The target is a bacterial protein containing a HicB-like antitoxin domain, and the sequence used here may cover only that domain. Its binding site spans a set of strands, their neighboring loops and a helix, with hydrophobic side chains bordered by charged ones.

Target sequence: MKTKLKMIYWKGERFWVGKLIEHPEIMTQGETLEELEENMKDAYMLMTMEDVPEKHKVKELTIPVLKEKTLLKG

Starting binder, a 90-residue helical miniprotein: SIEERRRVLEEVRELAERYIRELERLIGEARPEYRADLRRRLRTFREFMESLIRGAFKSPEFESAVEFTERALESVHMVFVKRIRRLMPQ

Predicted structure:
Amino acid sequence: MKTKLKMIYWKGERFWVGKLIEHPEIMTQGETLEELEENMKDAYMLMTMEDVPEKHKVKELTIPVLKEKTLLKG
Amino acid sequence: SIEERRRVLEEVRELAERYIRELERLIGEARPEYRADLRRRLRTFREFMESLIRGAFKSPEFESAVEFTERALESVHMVFVKRIRRLMPQ
Repeated sequence: MKTKLKMIYWKGERFWVGKLIEHPEIMTQGETLEELEENMKDAYMLMTMEDVPEKHKVKELTIPVLKEKTLLKG
Repeated sequence: SIEERRRVLEEVRELAERYIRELERLIGEARPEYRADLRRRLRTFREFMESLIRGAFKSPEFESAVEFTERALESVHMVFVKRIRRLMPQ
């Protein structure tokens, strides 16, 4: 199954910089947008699939939004 | 102040230099046929660091720009580490 991901990206002083919405800890760069896209695909695989067996399963999880409870402490 | 910005960004530079030293060591352990390309990528990483630091220095949102710079360098560094490990012997 192919995975579709969303990338937030922009041009800095010299480099394009990208960040995955689904995996915000994953950021990378490129001197062109094409290079950024290729680097991000590679980064995703390296950061999320490094130790995953070739045979595996994928399941989608529905996560409730608890915004009001998240803002409360104690 | 301009002096405080320089001081803070020097700390960011020191962090990045630690990343660079680690990456240099790992590249030396990679299979020889990949070392030239990996060293080229390391030069690009240093250029990226410098570009981010220049941008942060000029940013109207300095503290946020510093935090972003640190996170971006950490992420790109970790991706680089994982790439090198895949190119080691066995």

The binder's second helix lies against target residues Glu13, Arg14, Phe15 and Val17. Its third helix runs from the target's Trp10 and Met27 to the helical patch of Ala43, Leu46 and Met47. All structures and binding outcomes here are computer predictions, not measurements. Each step alters the running best, initially the starting design, and is compared with it.

Step 1 changes binder glutamate 47 to threonine and valine 79 to leucine. Glu47 forms a salt bridge with target Arg14 and rests on Phe15, while Val79 meets Ala43 and Met47. Computed binding goes down sharply, and the model cannot place the variant reliably. Loss of the salt bridge may contribute, but this pair alone cannot separate the two effects.

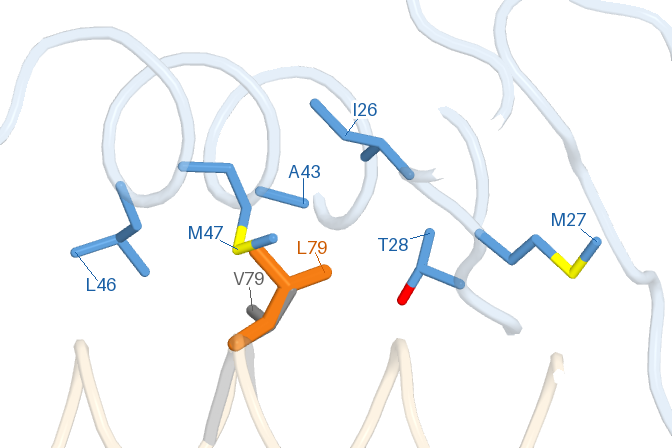
Valine 79 (gray) to leucine (orange), overlaid on the earlier pose, with target residues including Ala43, Leu46 and Met47 in blue. These views use one predicted model apiece and draw its polar contacts as dashes; a bond that most other predictions lack is treated as absent in the text.

Step 2 changes only valine 79 to leucine, opposite target Ala43 and Met47. The variant ranks about the same and is not kept. Leucine retains both contacts, which points to the substitution at position 47 as the likelier cause of the previous drop.

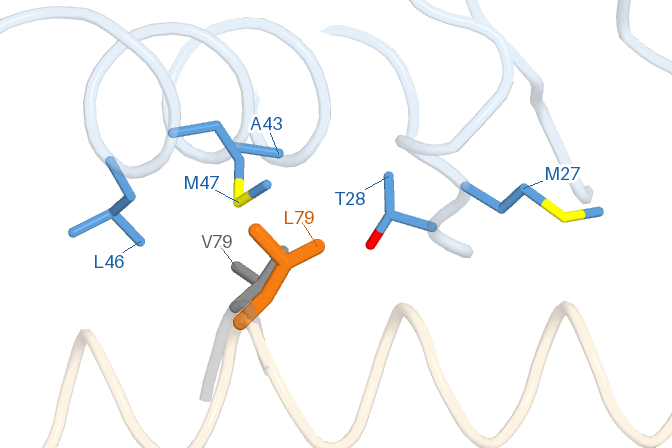
Valine 79 to leucine, with target Met27, Ala43 and Met47.

Step 3 pairs phenylalanine 48 to leucine with arginine 83 to valine. Phe48, on the second helix, sits against target Phe15, Val17 and Gln29; Arg83, on the third, touches Leu46 and forms a salt bridge with Asp42. The pair ranks far worse, with no dependable bound structure. Either reduced aromatic packing or the missing charge pair could be responsible.

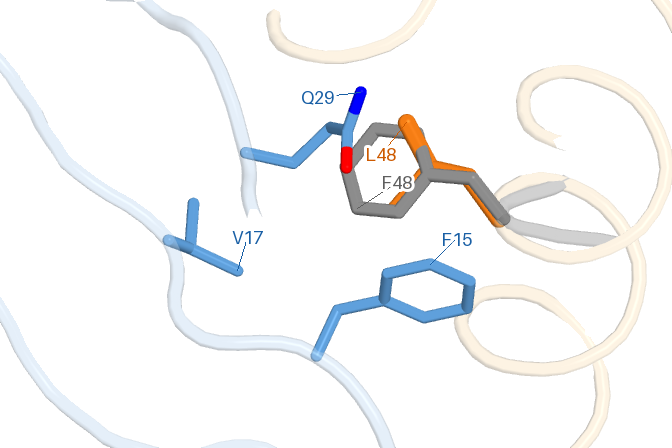
Phenylalanine 48 to leucine, overlaid on the earlier pose beside target Phe15, Val17 and Gln29.

Step 4 changes serine 75 to phenylalanine and lysine 82 to aspartate. Ser75 hydrogen-bonds to the target backbone at Glu25 and Met27, and Lys82 lies across Leu46 and Met47 while pairing with Glu50. Computed binding falls steeply, leaving the binder's placement uncertain. Both substitutions are plausible causes: one swaps a small hydroxyl for a bulky ring, and the other would put a negative charge near Glu50.

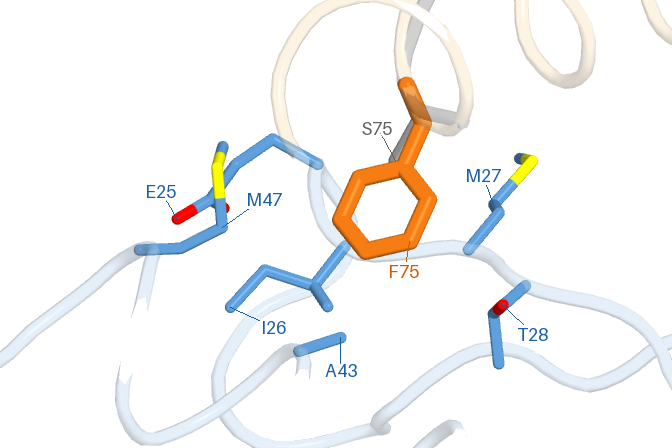
Serine 75 to phenylalanine, overlaid on the earlier pose near target Glu25, Ile26 and Met27.

Step 5 combines phenylalanine 48 to methionine with arginine 71 to leucine. Phe48 covers the target's Phe15 and Val17, while Arg71 touches Met27 and sits near the like charge of Lys19. The design ranks far worse, and no reliable complex emerges. Flexible methionine may be a poor substitute for a flat ring, although its effect is not isolated.

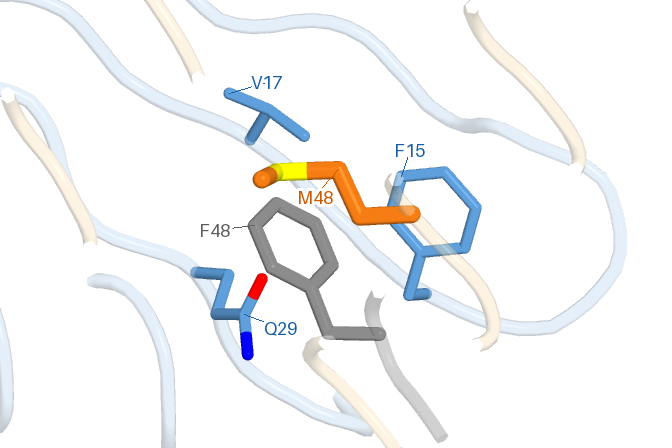
Phenylalanine 48 to methionine, with target Phe15, Val17 and Gln29.

Step 6 changes valine 76 to histidine and arginine 83 to tyrosine. Val76 only grazes target Met27 and Thr28, whereas Arg83 engages Asp42 and Leu46. Computed binding goes down by a large margin. His76 contacts Thr28 and hydrogen-bonds to Gln29, and Tyr83 stays on Leu46 without the salt bridge. The new contacts do not explain the drop, though fitting two rings into the interface may be costly.

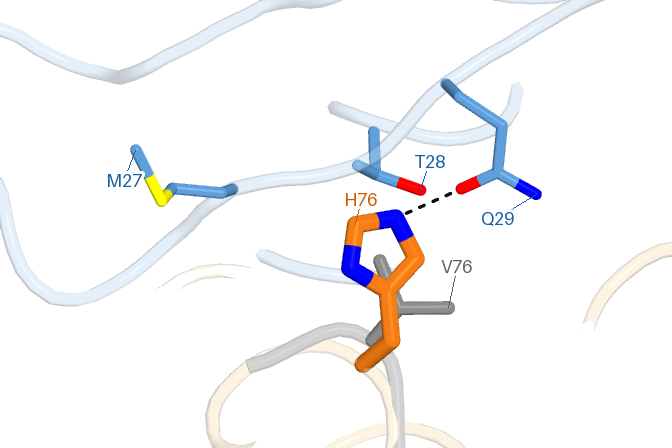
Valine 76 to histidine, with target Met27, Thr28 and Gln29.

Step 7 changes arginine 71 to glutamine and arginine 83 to leucine. The first arginine lies on target Met27 near Lys19, and the second contacts Leu46 and pairs with Asp42. This variant ranks better and becomes the running best. Both new side chains touch the target only lightly, and binder Ala72 now rests on Met27. Relief of repulsion from Lys19 is a possible reason, though the credit cannot be divided. The Asp42 salt bridge appears dispensable here.

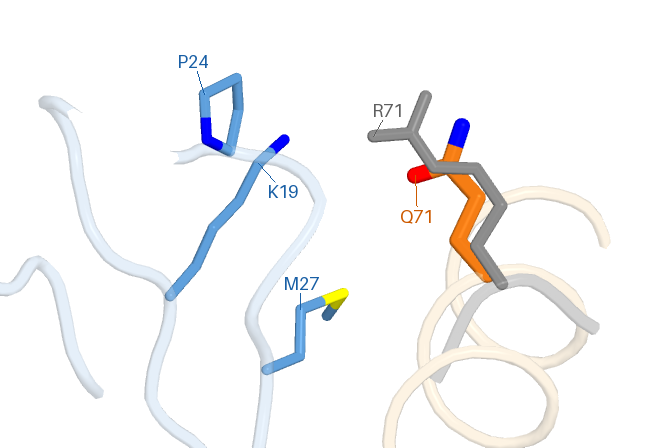
Arginine 71 to glutamine, with target Lys19, Pro24 and Met27.

Step 8 changes glutamate 47 to aspartate and phenylalanine 48 to isoleucine. Together, the original residues cover target Arg14, Phe15, Val17 and Gln29. The result ranks far worse. Ile48 keeps the same partners, but Asp47 loses the Arg14 salt bridge, the binder shifts, and its Ser51 and Arg54 lose their polar links to target Glu13. This stretch seems sensitive to length and shape even when charge and hydrophobic character are preserved.

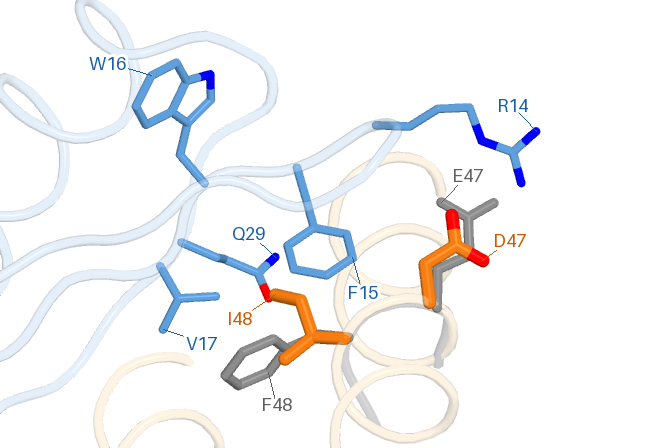
Glutamate 47 to aspartate and phenylalanine 48 to isoleucine near target Arg14, Phe15 and Val17, with the old binder overlaid on the new pose.

Step 9 changes valine 79 to isoleucine, facing Ala43 and Met47 on the target helix. Computed binding goes up, and the substitution is carried forward. Ile79 has the same partners as valine. It adds a carbon while keeping valine's branch next to the backbone, so it probably fills the space more snugly in a way that leucine does not.

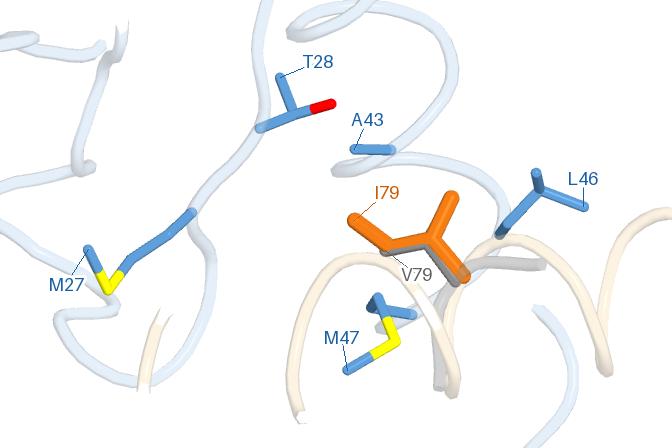
Valine 79 to isoleucine, with target Ala43, Leu46 and Met47.

Step 10 pairs phenylalanine 68 to isoleucine with arginine 86 to valine. Phe68 contacts target Trp10, Val17 and Met27; Arg86 touches Leu46 and, in the running best, forms a salt bridge with Glu50. The design ranks better, so both substitutions stay. Ile68 retains only Trp10, Val86 meets Met49, and binder Ser51 gains a hydrogen bond to the backbone of target Arg14. Smaller side chains may let the binder settle more favorably, but neither is tested alone.

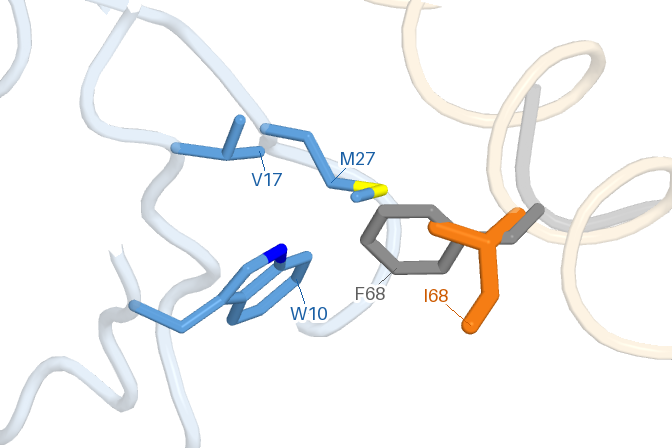
Phenylalanine 68 to isoleucine, with target Trp10, Val17 and Met27.

Step 11 changes alanine 72 to phenylalanine and valine 76 to tryptophan. Ala72 rests on target Met27, and Val76 brushes Met27 and Thr28. There is a large fall in computed binding. Phe72 reaches Trp10, Val17, Met27 and Thr28, while Trp76 makes only glancing contact. Binder Glu47 loses its packing and Ser51 its backbone hydrogen bond, suggesting that bulk on the third helix disturbs the second.

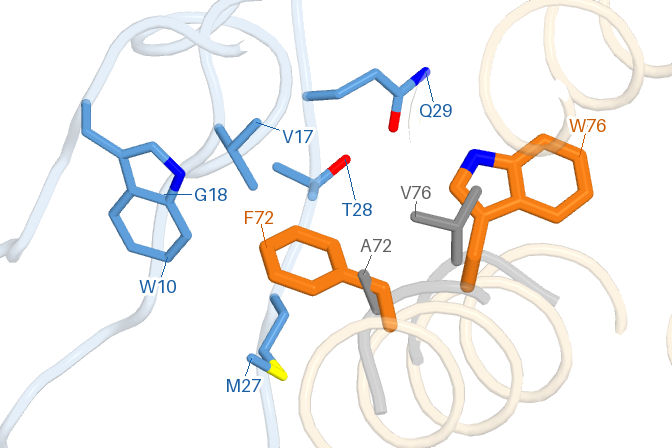
Alanine 72 to phenylalanine and valine 76 to tryptophan, with target Trp10, Val17, Met27 and Thr28.

Step 12 combines phenylalanine 48 to isoleucine with leucine 52 to histidine. Phe48 lies against target Phe15, Val17 and Gln29, and Leu52 just reaches Val17. The variant ranks far worse and cannot be placed with confidence. Suspicion falls on the missing phenyl ring, given the earlier pairs that lack it, although His52 may contribute.

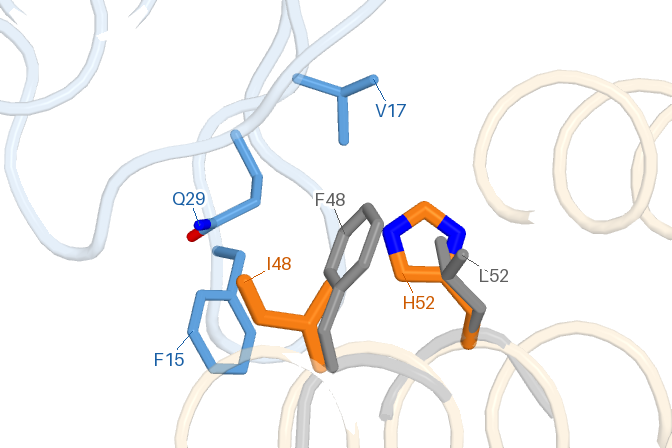
Phenylalanine 48 to isoleucine and leucine 52 to histidine, overlaid on the earlier pose near target Phe15, Val17 and Gln29.

Step 13 changes isoleucine 79 to leucine at the contact with target Ala43 and Met47. Computed binding goes down, so isoleucine stays. Leucine touches both residues and has the same atoms, which implicates the position of the branch. This agrees with steps 2 and 9: valine and leucine rank alike, with isoleucine above both.

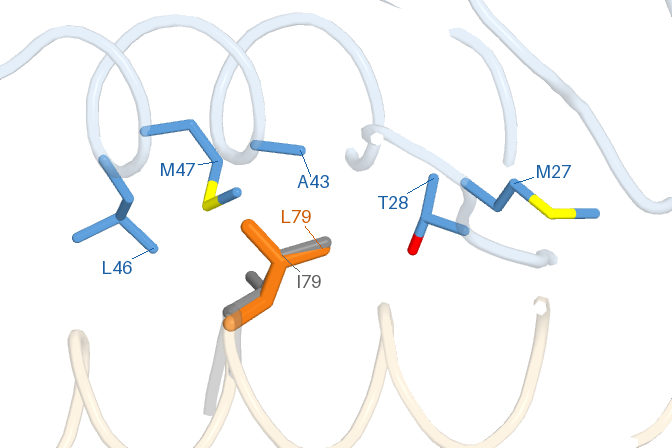
Isoleucine 79 to leucine, with target Ala43, Leu46 and Met47.

Step 14 changes valine 76 to isoleucine, where valine skims target Met27 and Thr28. The ranking hardly moves, and valine is retained. Ile76 makes firmer contact with Thr28 and Gln29, but the second helix loses contacts with target Phe15 and the Arg14 backbone. Gains and losses may cancel.

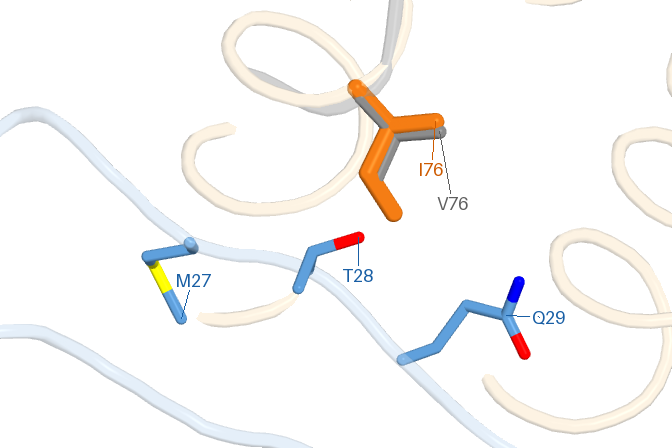
Valine 76 to isoleucine, with target Met27, Thr28 and Gln29.

Step 15 changes leucine 52 to glutamate, at a marginal contact with target Val17. Computed binding is essentially unchanged, and the running best stands. Glu52 grazes Gly12 and Val17. Binder Lys58 gains a salt bridge with target Glu13, while Ser51 and Arg54 each lose a contact with it. Position 52 is probably peripheral enough to accept a charge.

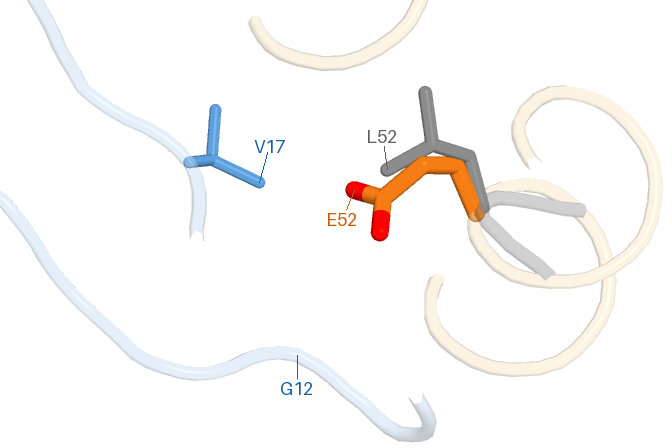
Leucine 52 to glutamate, with target Gly12 and Val17.

Step 16 changes valine 76 to glutamine, again at the light contact with target Met27 and Thr28. The variant ranks level with the running best and is set aside. Gln76 hydrogen-bonds to Thr28 and the Met27 backbone, but binder Ser51 loses its bond to target Arg14. New hydrogen bonds replace ones made with water, so their net benefit may be small.

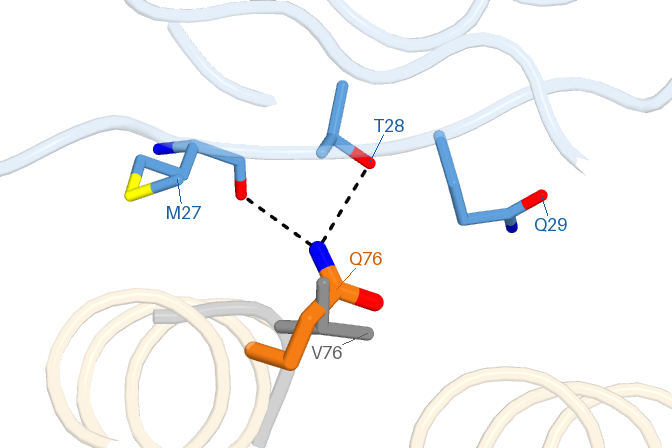
Valine 76 to glutamine, with target Met27, Thr28 and Gln29.

Step 17 changes glutamate 11 to arginine on the first helix and proline 32 to glutamate on the second. Neither original residue has a steady contact with the target. Computed binding stays about the same, and the pair is not kept. The replacements also lack steady contacts, which likely explains the result.

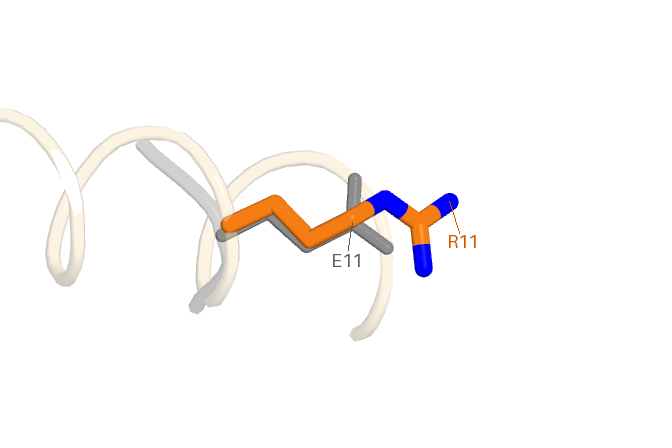
Glutamate 11 to arginine, with no target residue close enough to be drawn.

Step 18 changes phenylalanine 48 to histidine, against target Phe15, Val17 and Gln29. This single substitution ranks far worse and yields no trustworthy bound arrangement. Here the effect belongs to position 48 alone. Histidine is aromatic but smaller and more polar, so, taken with the leucine, methionine and isoleucine variants, it suggests that this patch needs a ring that is also hydrophobic.

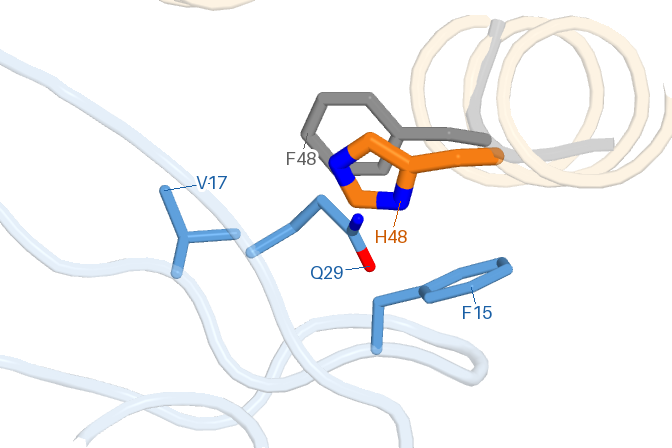
Phenylalanine 48 to histidine, overlaid on the earlier pose beside target Phe15, Val17 and Gln29.

The best design overall is the one from step 10, carrying Ile68, Gln71, Ile79, Leu83 and Val86. It ranks far better than the start, and its interface is predicted with confidence.

Final sequence: SIEERRRVLEEVRELAERYIRELERLIGEARPEYRADLRRRLRTFREFMESLIRGAFKSPEFESAVEITEQALESVHMIFVKLIRVLMPQ

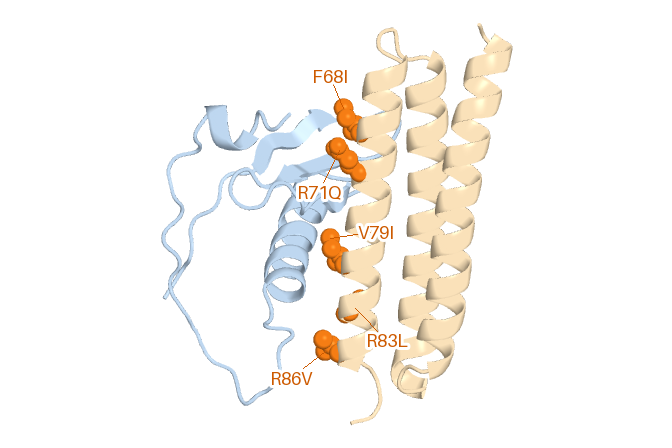
The final complex, with the target in pale blue, the binder in pale orange and the side chains that differ from the start as orange spheres.

The predictions favor a binder whose second helix places Phe48 against target Phe15, Val17 and Gln29. Polar side chains surround this ring, with Glu47 reaching target Arg14, and Ser51 and Arg54 holding target Glu13. On the third helix, they favor isoleucine at 79 against target Ala43 and Met47, flanked by binder Met78 and Lys82. The best design also keeps small residues, Ala72 and the hydrogen-bonding Ser75, over target Met27. Compact hydrophobic side chains at 68, 83 and 86 and a neutral one at 71 are favored too, though only on the evidence of paired substitutions.

Binder position 52 tolerates glutamate, and position 76 tolerates isoleucine or glutamine, without a predicted gain. The clearest thing to avoid is replacing Phe48, and leucine is a poorer choice than isoleucine at 79. The paired substitutions also argue against shortening Glu47, reversing the charge at 82, and crowding rings into positions 72, 75 and 76.